# Reading side-chain replacements in a minibinder for YfcL

Target, the YfcL protein: MTFSTVLNKFASSLPGTDTYVKLRQSMQTLIQEDPNNASVYFLVFGFARTYVMLYEDQEVSPQFAEDNQKLMLSYLHILDEALQKGDAASLYHALNRVVNEYENSKKVF

Starting minibinder, 64 residues: NKILKRILRKLRSKPIAFLKKYSSSGKSPSDGEASALLSEANELAQIWNFLYIIYIASGDSDDD

A model of the two together, with the target as the first chain:
Amino acid sequence: MTFSTVLNKFASSLPGTDTYVKLRQSMQTLIQEDPNNASVYFLVFGFARTYVMLYEDQEVSPQFAEDNQKLMLSYLHILDEALQKGDAASLYHALNRVVNEYENSKKVF
Amino acid sequence: NKILKRILRKLRSKPIAFLKKYSSSGKSPSDGEASALLSEANELAQIWNFLYIIYIASGDSDDD
Repeated sequence: MTFSTVLNKFASSLPGTDTYVKLRQSMQTLIQEDPNNASVYFLVFGFARTYVMLYEDQEVSPQFAEDNQKLMLSYLHILDEALQKGDAASLYHALNRVVNEYENSKKVF
Repeated sequence: NKILKRILRKLRSKPIAFLKKYSSSGKSPSDGEASALLSEANELAQIWNFLYIIYIASGDSDDD
């Protein structure tokens, strides 16, 4: 299991709470299997966990679900690109960028 | 296991705090500083995850 394979699975899945349950579980597994990149997986775990908590018992519009999937994918792509480069500066800058973008977002998750 | 839940909640924000250290200053970390910040954030994330697994295994399924 790699971050890229989880990203691709998420991207090809229907936008819905079950997809975020699977993402949450995959990030938890990656923390255990690749602890040297645990902070990346922990950040995504937190986003996915929050989405599940907020929306597991609610109906959301198809547009809202699609917009959230696109937002999550943008974060996943930023992080995946940095993981592929593998250097500490790229990883730190990617994590910092995602956190800053999230803090300036509507925080729908 | 209320104690574990409280510890999990307090620790959850710490990895993120290290990731934000330079965002407000406008400074970029050196390669050595970036590596040290990531190592510390990774350690905190691993500790949090370990405690979370113990918390879930104890039968308390509430998050943090």

The site is mostly helical. The binder's first helix lies against target F42, Y92, L95 and V99. Its second runs from target A88, past the P35–N37 loop, to F45 and Q28.

All structures and binding effects here are computed, and none has been measured in a laboratory. Each mutant is made from, and compared with, the best design so far, called the incumbent. Replacements always refer to the binder.

## 1. L38A + D63E

Q: I'm tempted to drop L38A + D63E. Would I miss a better binder?

A: No, drop it; predicted binding declines. Binder L38 nestles against target A88, L91 and Y92, while binder D63 touches target M53. The mutant cannot be placed reliably, perhaps because alanine leaves that hydrophobic patch underfilled.

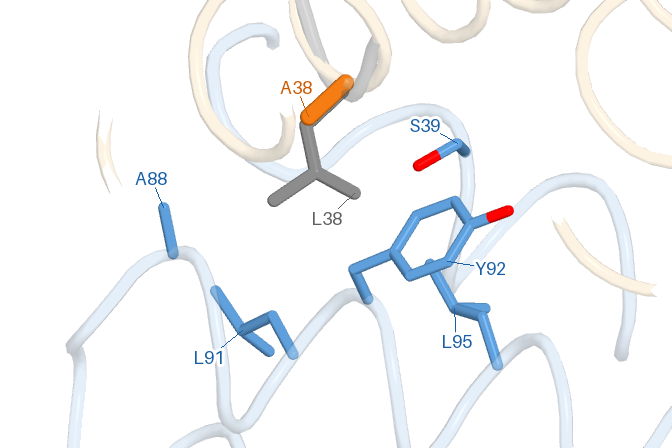
L38A overlaid on the incumbent's pose near target A88, L91 and Y92, with the old side chain gray, the new orange and target residues blue. Each close-up shows one of several predicted models, with close polar atoms joined by dashes; the text follows the consensus of the predictions, so the two can differ.

## 2. S23H + Y52S

Q: What's the likely effect of S23H + Y52S?

A: Likely a loss in binding, with no dependable model of the complex. Binder S23 only grazes target N96 and N100, whereas binder Y52 rests on target Q28 and F45. Losing that ring may cost packing, though histidine could also contribute.

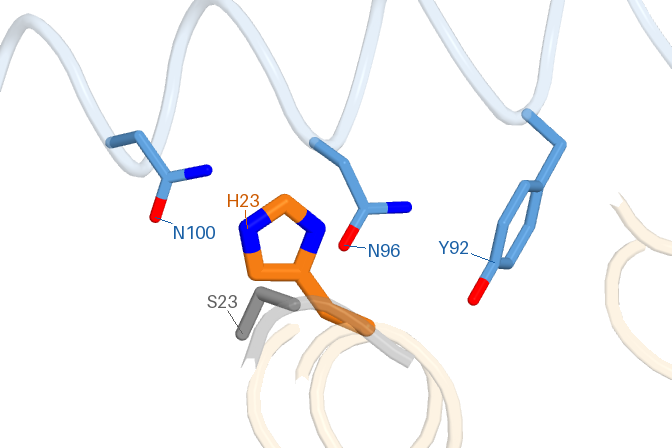
S23H beside target Y92, N96 and N100.

## 3. F18I + D63S

Q: How does F18I + D63S affect the thermodynamic favourability of binding?

A: It is predicted to rise greatly, making this the incumbent. Binder F18 has no steady contact, but now the backbones of binder I18 and K21 hydrogen-bond to target Y92. The smaller isoleucine may let the first helix settle better. In the tail, S63 only brushes target M53.

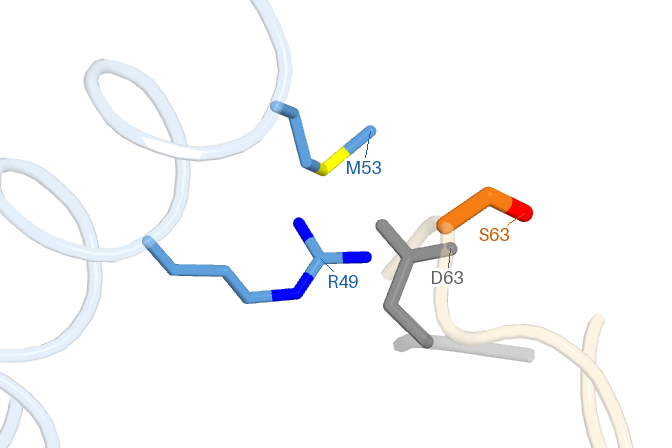
D63S beside target R49 and M53.

## 4. S23H + D31Y

Q: Is S23H + D31Y a weaker or stronger partner for the target?

A: Weaker, by prediction. Histidine keeps the hydrogen bond that binder S23 now makes to target N100. Tyrosine loses aspartate's bond to the target A89 backbone, and binder A34 and L38 each shed a contact, suggesting that the second helix loosens.

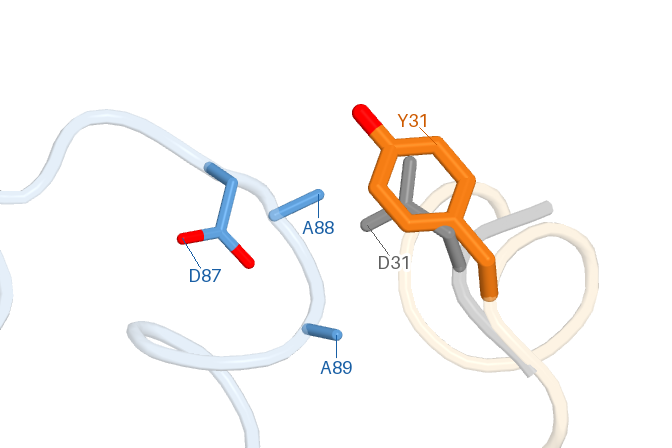
D31Y beside target D87, A88 and A89.

## 5. L19V + Y22L

Q: In your opinion, does L19V + Y22L push affinity up or down?

A: Far down, as modelled. Both smaller side chains still pack, and binder L22 gains a backbone hydrogen bond to target Y92. However, binder positions 18, 19 and 21 lose theirs, which a new salt bridge from binder K20 to target E103 apparently cannot offset.

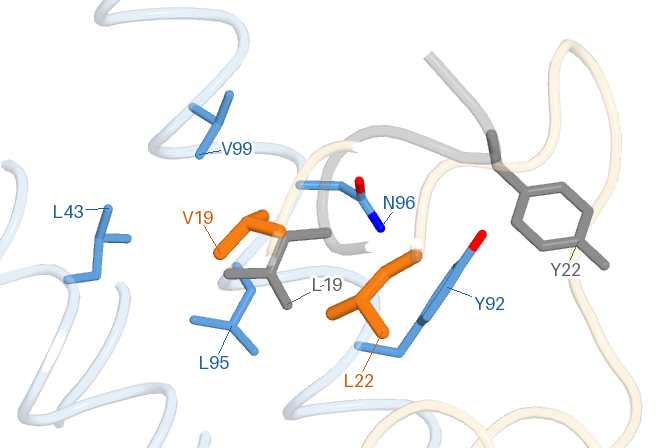
L19V + Y22L beside target Y92, L95, N96 and V99.

## 6. D31M + N49T

Q: Would dropping D31M + N49T mean missing a better binder?

A: No; computed binding declines. Threonine preserves asparagine's contact with target I31. Methionine, a poor hydrogen-bond acceptor, gives up the bond to the target A89 backbone, which may explain the loss.

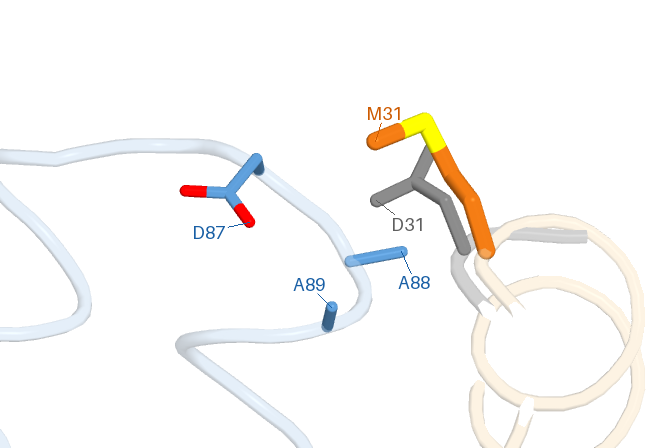
D31M beside target D87, A88 and A89.

## 7. R12K + N42E

Q: What should we expect from R12K + N42E?

A: A large predicted loss in binding, and no trustworthy pose. Binder R12 leans on target F42, while binder N42 hydrogen-bonds to the backbone of target N36, A38 and S39. Lysine keeps the charge, but glutamate lacks asparagine's donor group and probably breaks that network.

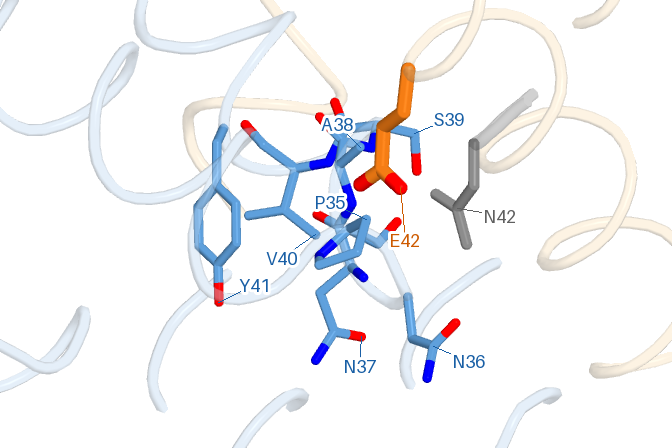
N42E overlaid on the incumbent's pose near target N36, N37, A38 and S39.

## 8. I16R + Q46V

Q: What happens to the favourability of binding with I16R + Q46V?

A: It is computed to fall steeply, leaving the binder's placement uncertain. Arginine puts a charge where isoleucine meets target F42, and valine cannot reproduce glutamine's hydrogen bond to the target P35 backbone. Either could be responsible.

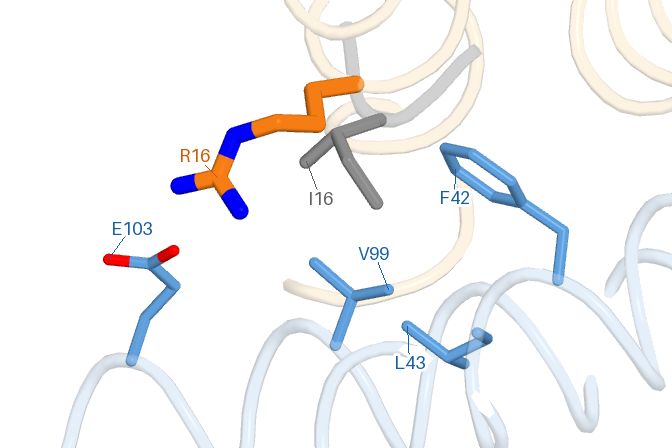
I16R overlaid on the incumbent's pose near target F42, L43 and V99.

## 9. K20T + L37M

Q: Does K20T + L37M make a weaker or stronger partner?

A: Much weaker, the prediction suggests. Threonine still touches target V99, and methionine target Y92. Yet binder I18 and K21 lose their backbone bonds to that tyrosine, and binder L19 leaves that valine, so the first helix may have shifted.

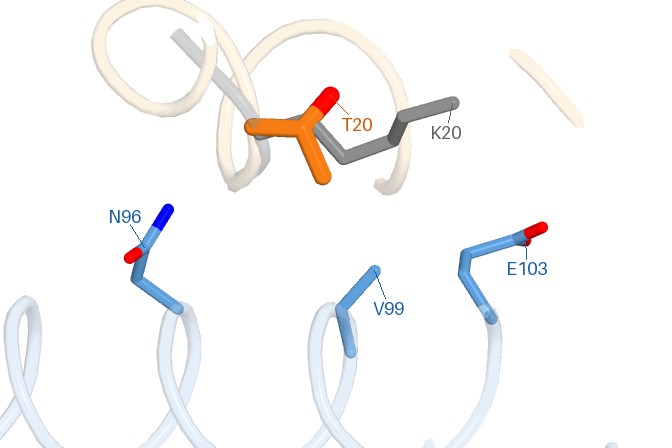
K20T beside target N96, V99 and E103.

## 10. L37G + L38I

Q: Which way does L37G + L38I push affinity?

A: Sharply down, by prediction. Both leucines press on target Y92, and without them no convincing complex emerges. Glycine removes a side chain and isoleucine branches nearer the backbone, so packing and helix stability may both suffer.

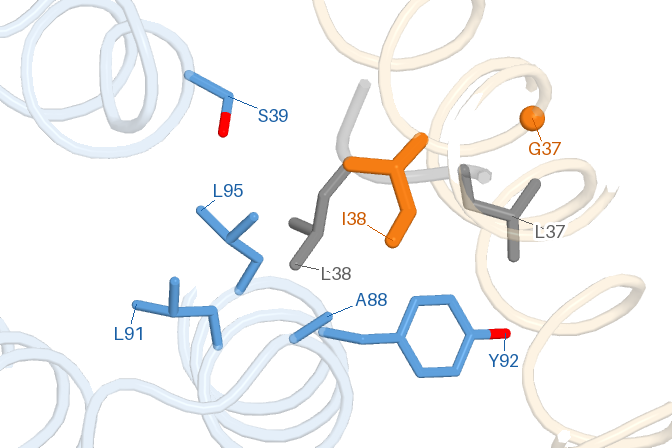
L37G + L38I beside target A88, L91 and Y92.

## 11. I18F + I53L

Q: If I drop I18F + I53L, do I miss a better binder?

A: No; predicted binding declines greatly. Binder position 53 skims target Q28 and Q32 either way. With phenylalanine restored, the backbone bonds from binder positions 18 and 21 to target Y92 vanish, supporting the inference that isoleucine helps seat this helix.

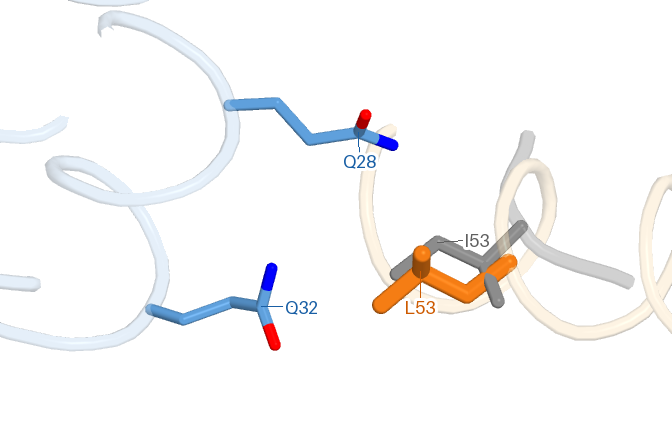
I53L beside target Q28 and Q32.

## 12. P15D + L38V

Q: What's the likely effect of P15D + L38V?

A: Likely a large loss in binding, with no reliably modelled pose. Aspartate brings a charge to proline's spot against target F42, and valine may be too short to replace leucine among target A88, L91 and Y92.

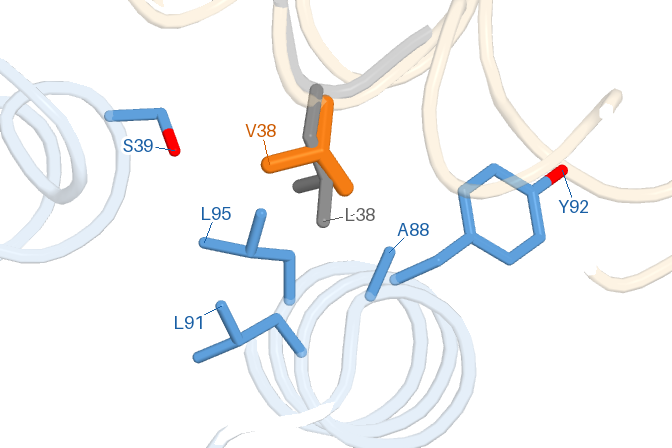
L38V beside target A88, L91 and Y92.

## 13. R12I + D31I

Q: How is the favourability of binding affected by R12I + D31I?

A: It is predicted to plunge, and the new contacts are uncertain. Isoleucine may lack arginine's reach toward target F42, and its side chain cannot take over aspartate's hydrogen bond to the target A89 backbone.

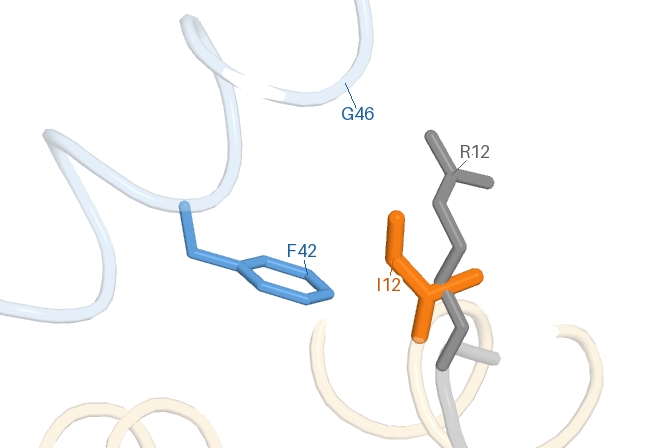
R12I overlaid on the incumbent's pose near target F42 and G46.

## 14. I18Y + A34Y

Q: Is I18Y + A34Y a weaker or stronger partner?

A: Much weaker, as computed, with no settled arrangement. Binder A34 fits against target A88, A89 and Y92, probably leaving little room for tyrosine. A ring at binder position 18 may also disrupt the backbone bond to target Y92.

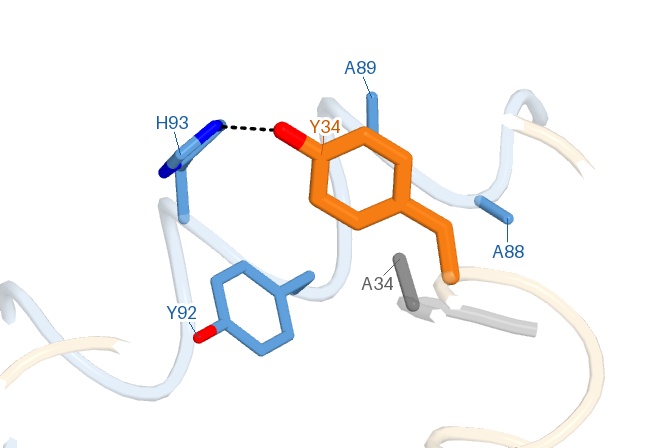
A34Y beside target A88, A89, Y92 and H93.

## 15. L19F + S28F

Q: Would you say L19F + S28F pushes affinity up or down?

A: Neither, by prediction, so the incumbent stays. Binder F19 keeps leucine's contacts and adds target S39 and L43. In the binder's loop, F28 rests on target H93 and N96, where serine makes little contact. Binder I16 and A34 each lose a contact, possibly cancelling the gains.

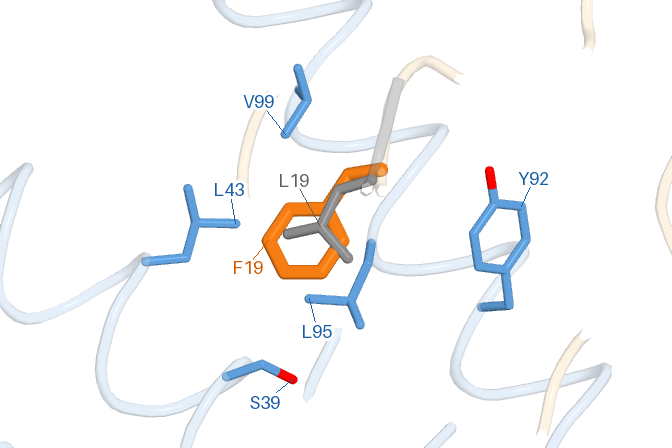
L19F beside target S39, L43, L95 and V99.

## 16. D31E + Q46R

Q: I'm tempted to drop D31E + Q46R. Would I miss a better binder?

A: Yes, keep it; it is predicted to bind better and becomes the incumbent. The longer glutamate hydrogen-bonds to the backbone of target A88 as well as A89, though it remains near the negative target D87. Arginine preserves glutamine's bond to the target P35 backbone, and binder N49 gains one to target Q28. The added bonds plausibly explain the improvement.

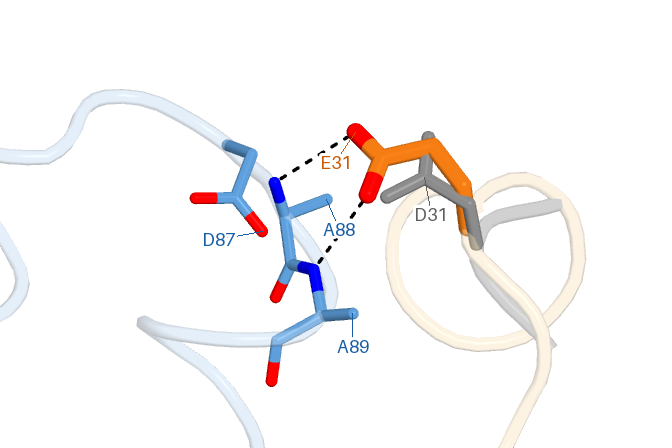
D31E beside target D87, A88 and A89.

## 17. Y22V + L38N

Q: What is Y22V + L38N likely to do?

A: A large loss in binding is expected, and no credible pose is found. Valine removes a ring that lies against target Y92, while polar asparagine probably suits the patch at target A88, L91 and Y92 less well than leucine.

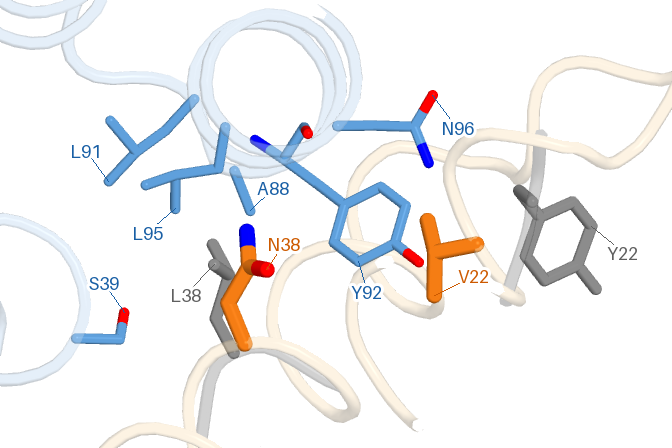
Y22V + L38N overlaid on the incumbent's pose near target A88, L91, Y92 and L95.

## 18. P15I + G32S

Q: How does the favourability of binding respond to P15I + G32S?

A: It goes up in the prediction, giving a new incumbent. Isoleucine touches target F42 as proline does, and binder position 32 still has no steady partner, so contacts do not explain the gain. Replacing proline and glycine may stabilise the helices.

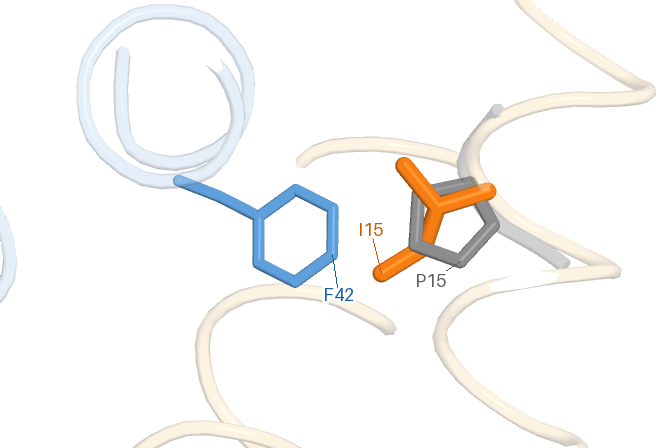
P15I beside target F42.

## 19. W48Y + S63D

Q: Is W48Y + S63D a weaker or stronger partner?

A: Apparently neither, as modelled, so the incumbent stays. Tryptophan spans target F42 and F45, while the smaller tyrosine reaches only the former. Binder position 63 just brushes target R49 and M53 with either side chain.

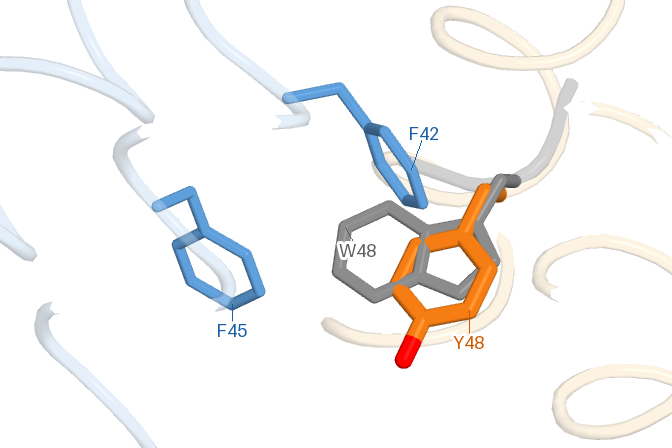
W48Y beside target F42 and F45.

## The best design

The last incumbent carries P15I + F18I + D31E + G32S + Q46R + D63S and is predicted to bind far better than the start.

Its sequence: NKILKRILRKLRSKIIAILKKYSSSGKSPSESEASALLSEANELARIWNFLYIIYIASGDSDSD

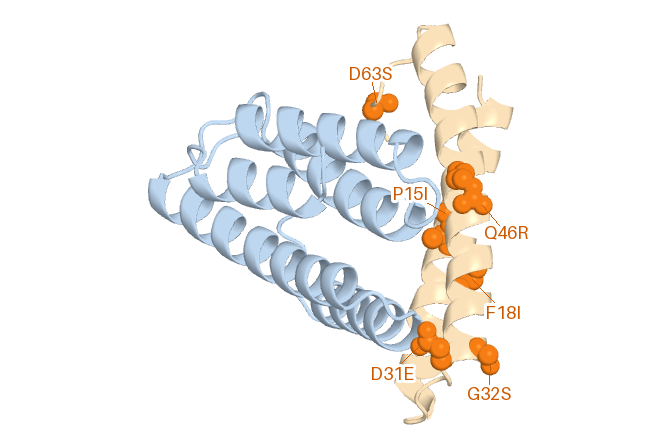
The whole final complex, with the target pale blue, the binder pale orange and side chains that differ from the start as orange spheres.

## What YfcL wants from a binder

Because the replacements come in pairs, preferences at single positions are inferences. Around target Y92, the predictions favor close hydrophobic packing: leucines at binder positions 37 and 38, a small alanine at 34 and tyrosine at 22. They also favor isoleucine at binder position 18 and leucine or phenylalanine at 19, which accompany backbone hydrogen bonds to that same target tyrosine. Against target F42, they favor isoleucine at binder position 15 and accept tryptophan or tyrosine at 48.

Where the target exposes its backbone, the predictions favor hydrogen-bonding side chains: binder E31, N42, and arginine or glutamine at 46. Mutants fare worse when they carry hydrophobic residues at binder position 31, rings at 18 or 34, charges at 15, 16 or 42, or a shorter, β-branched or polar residue at 38.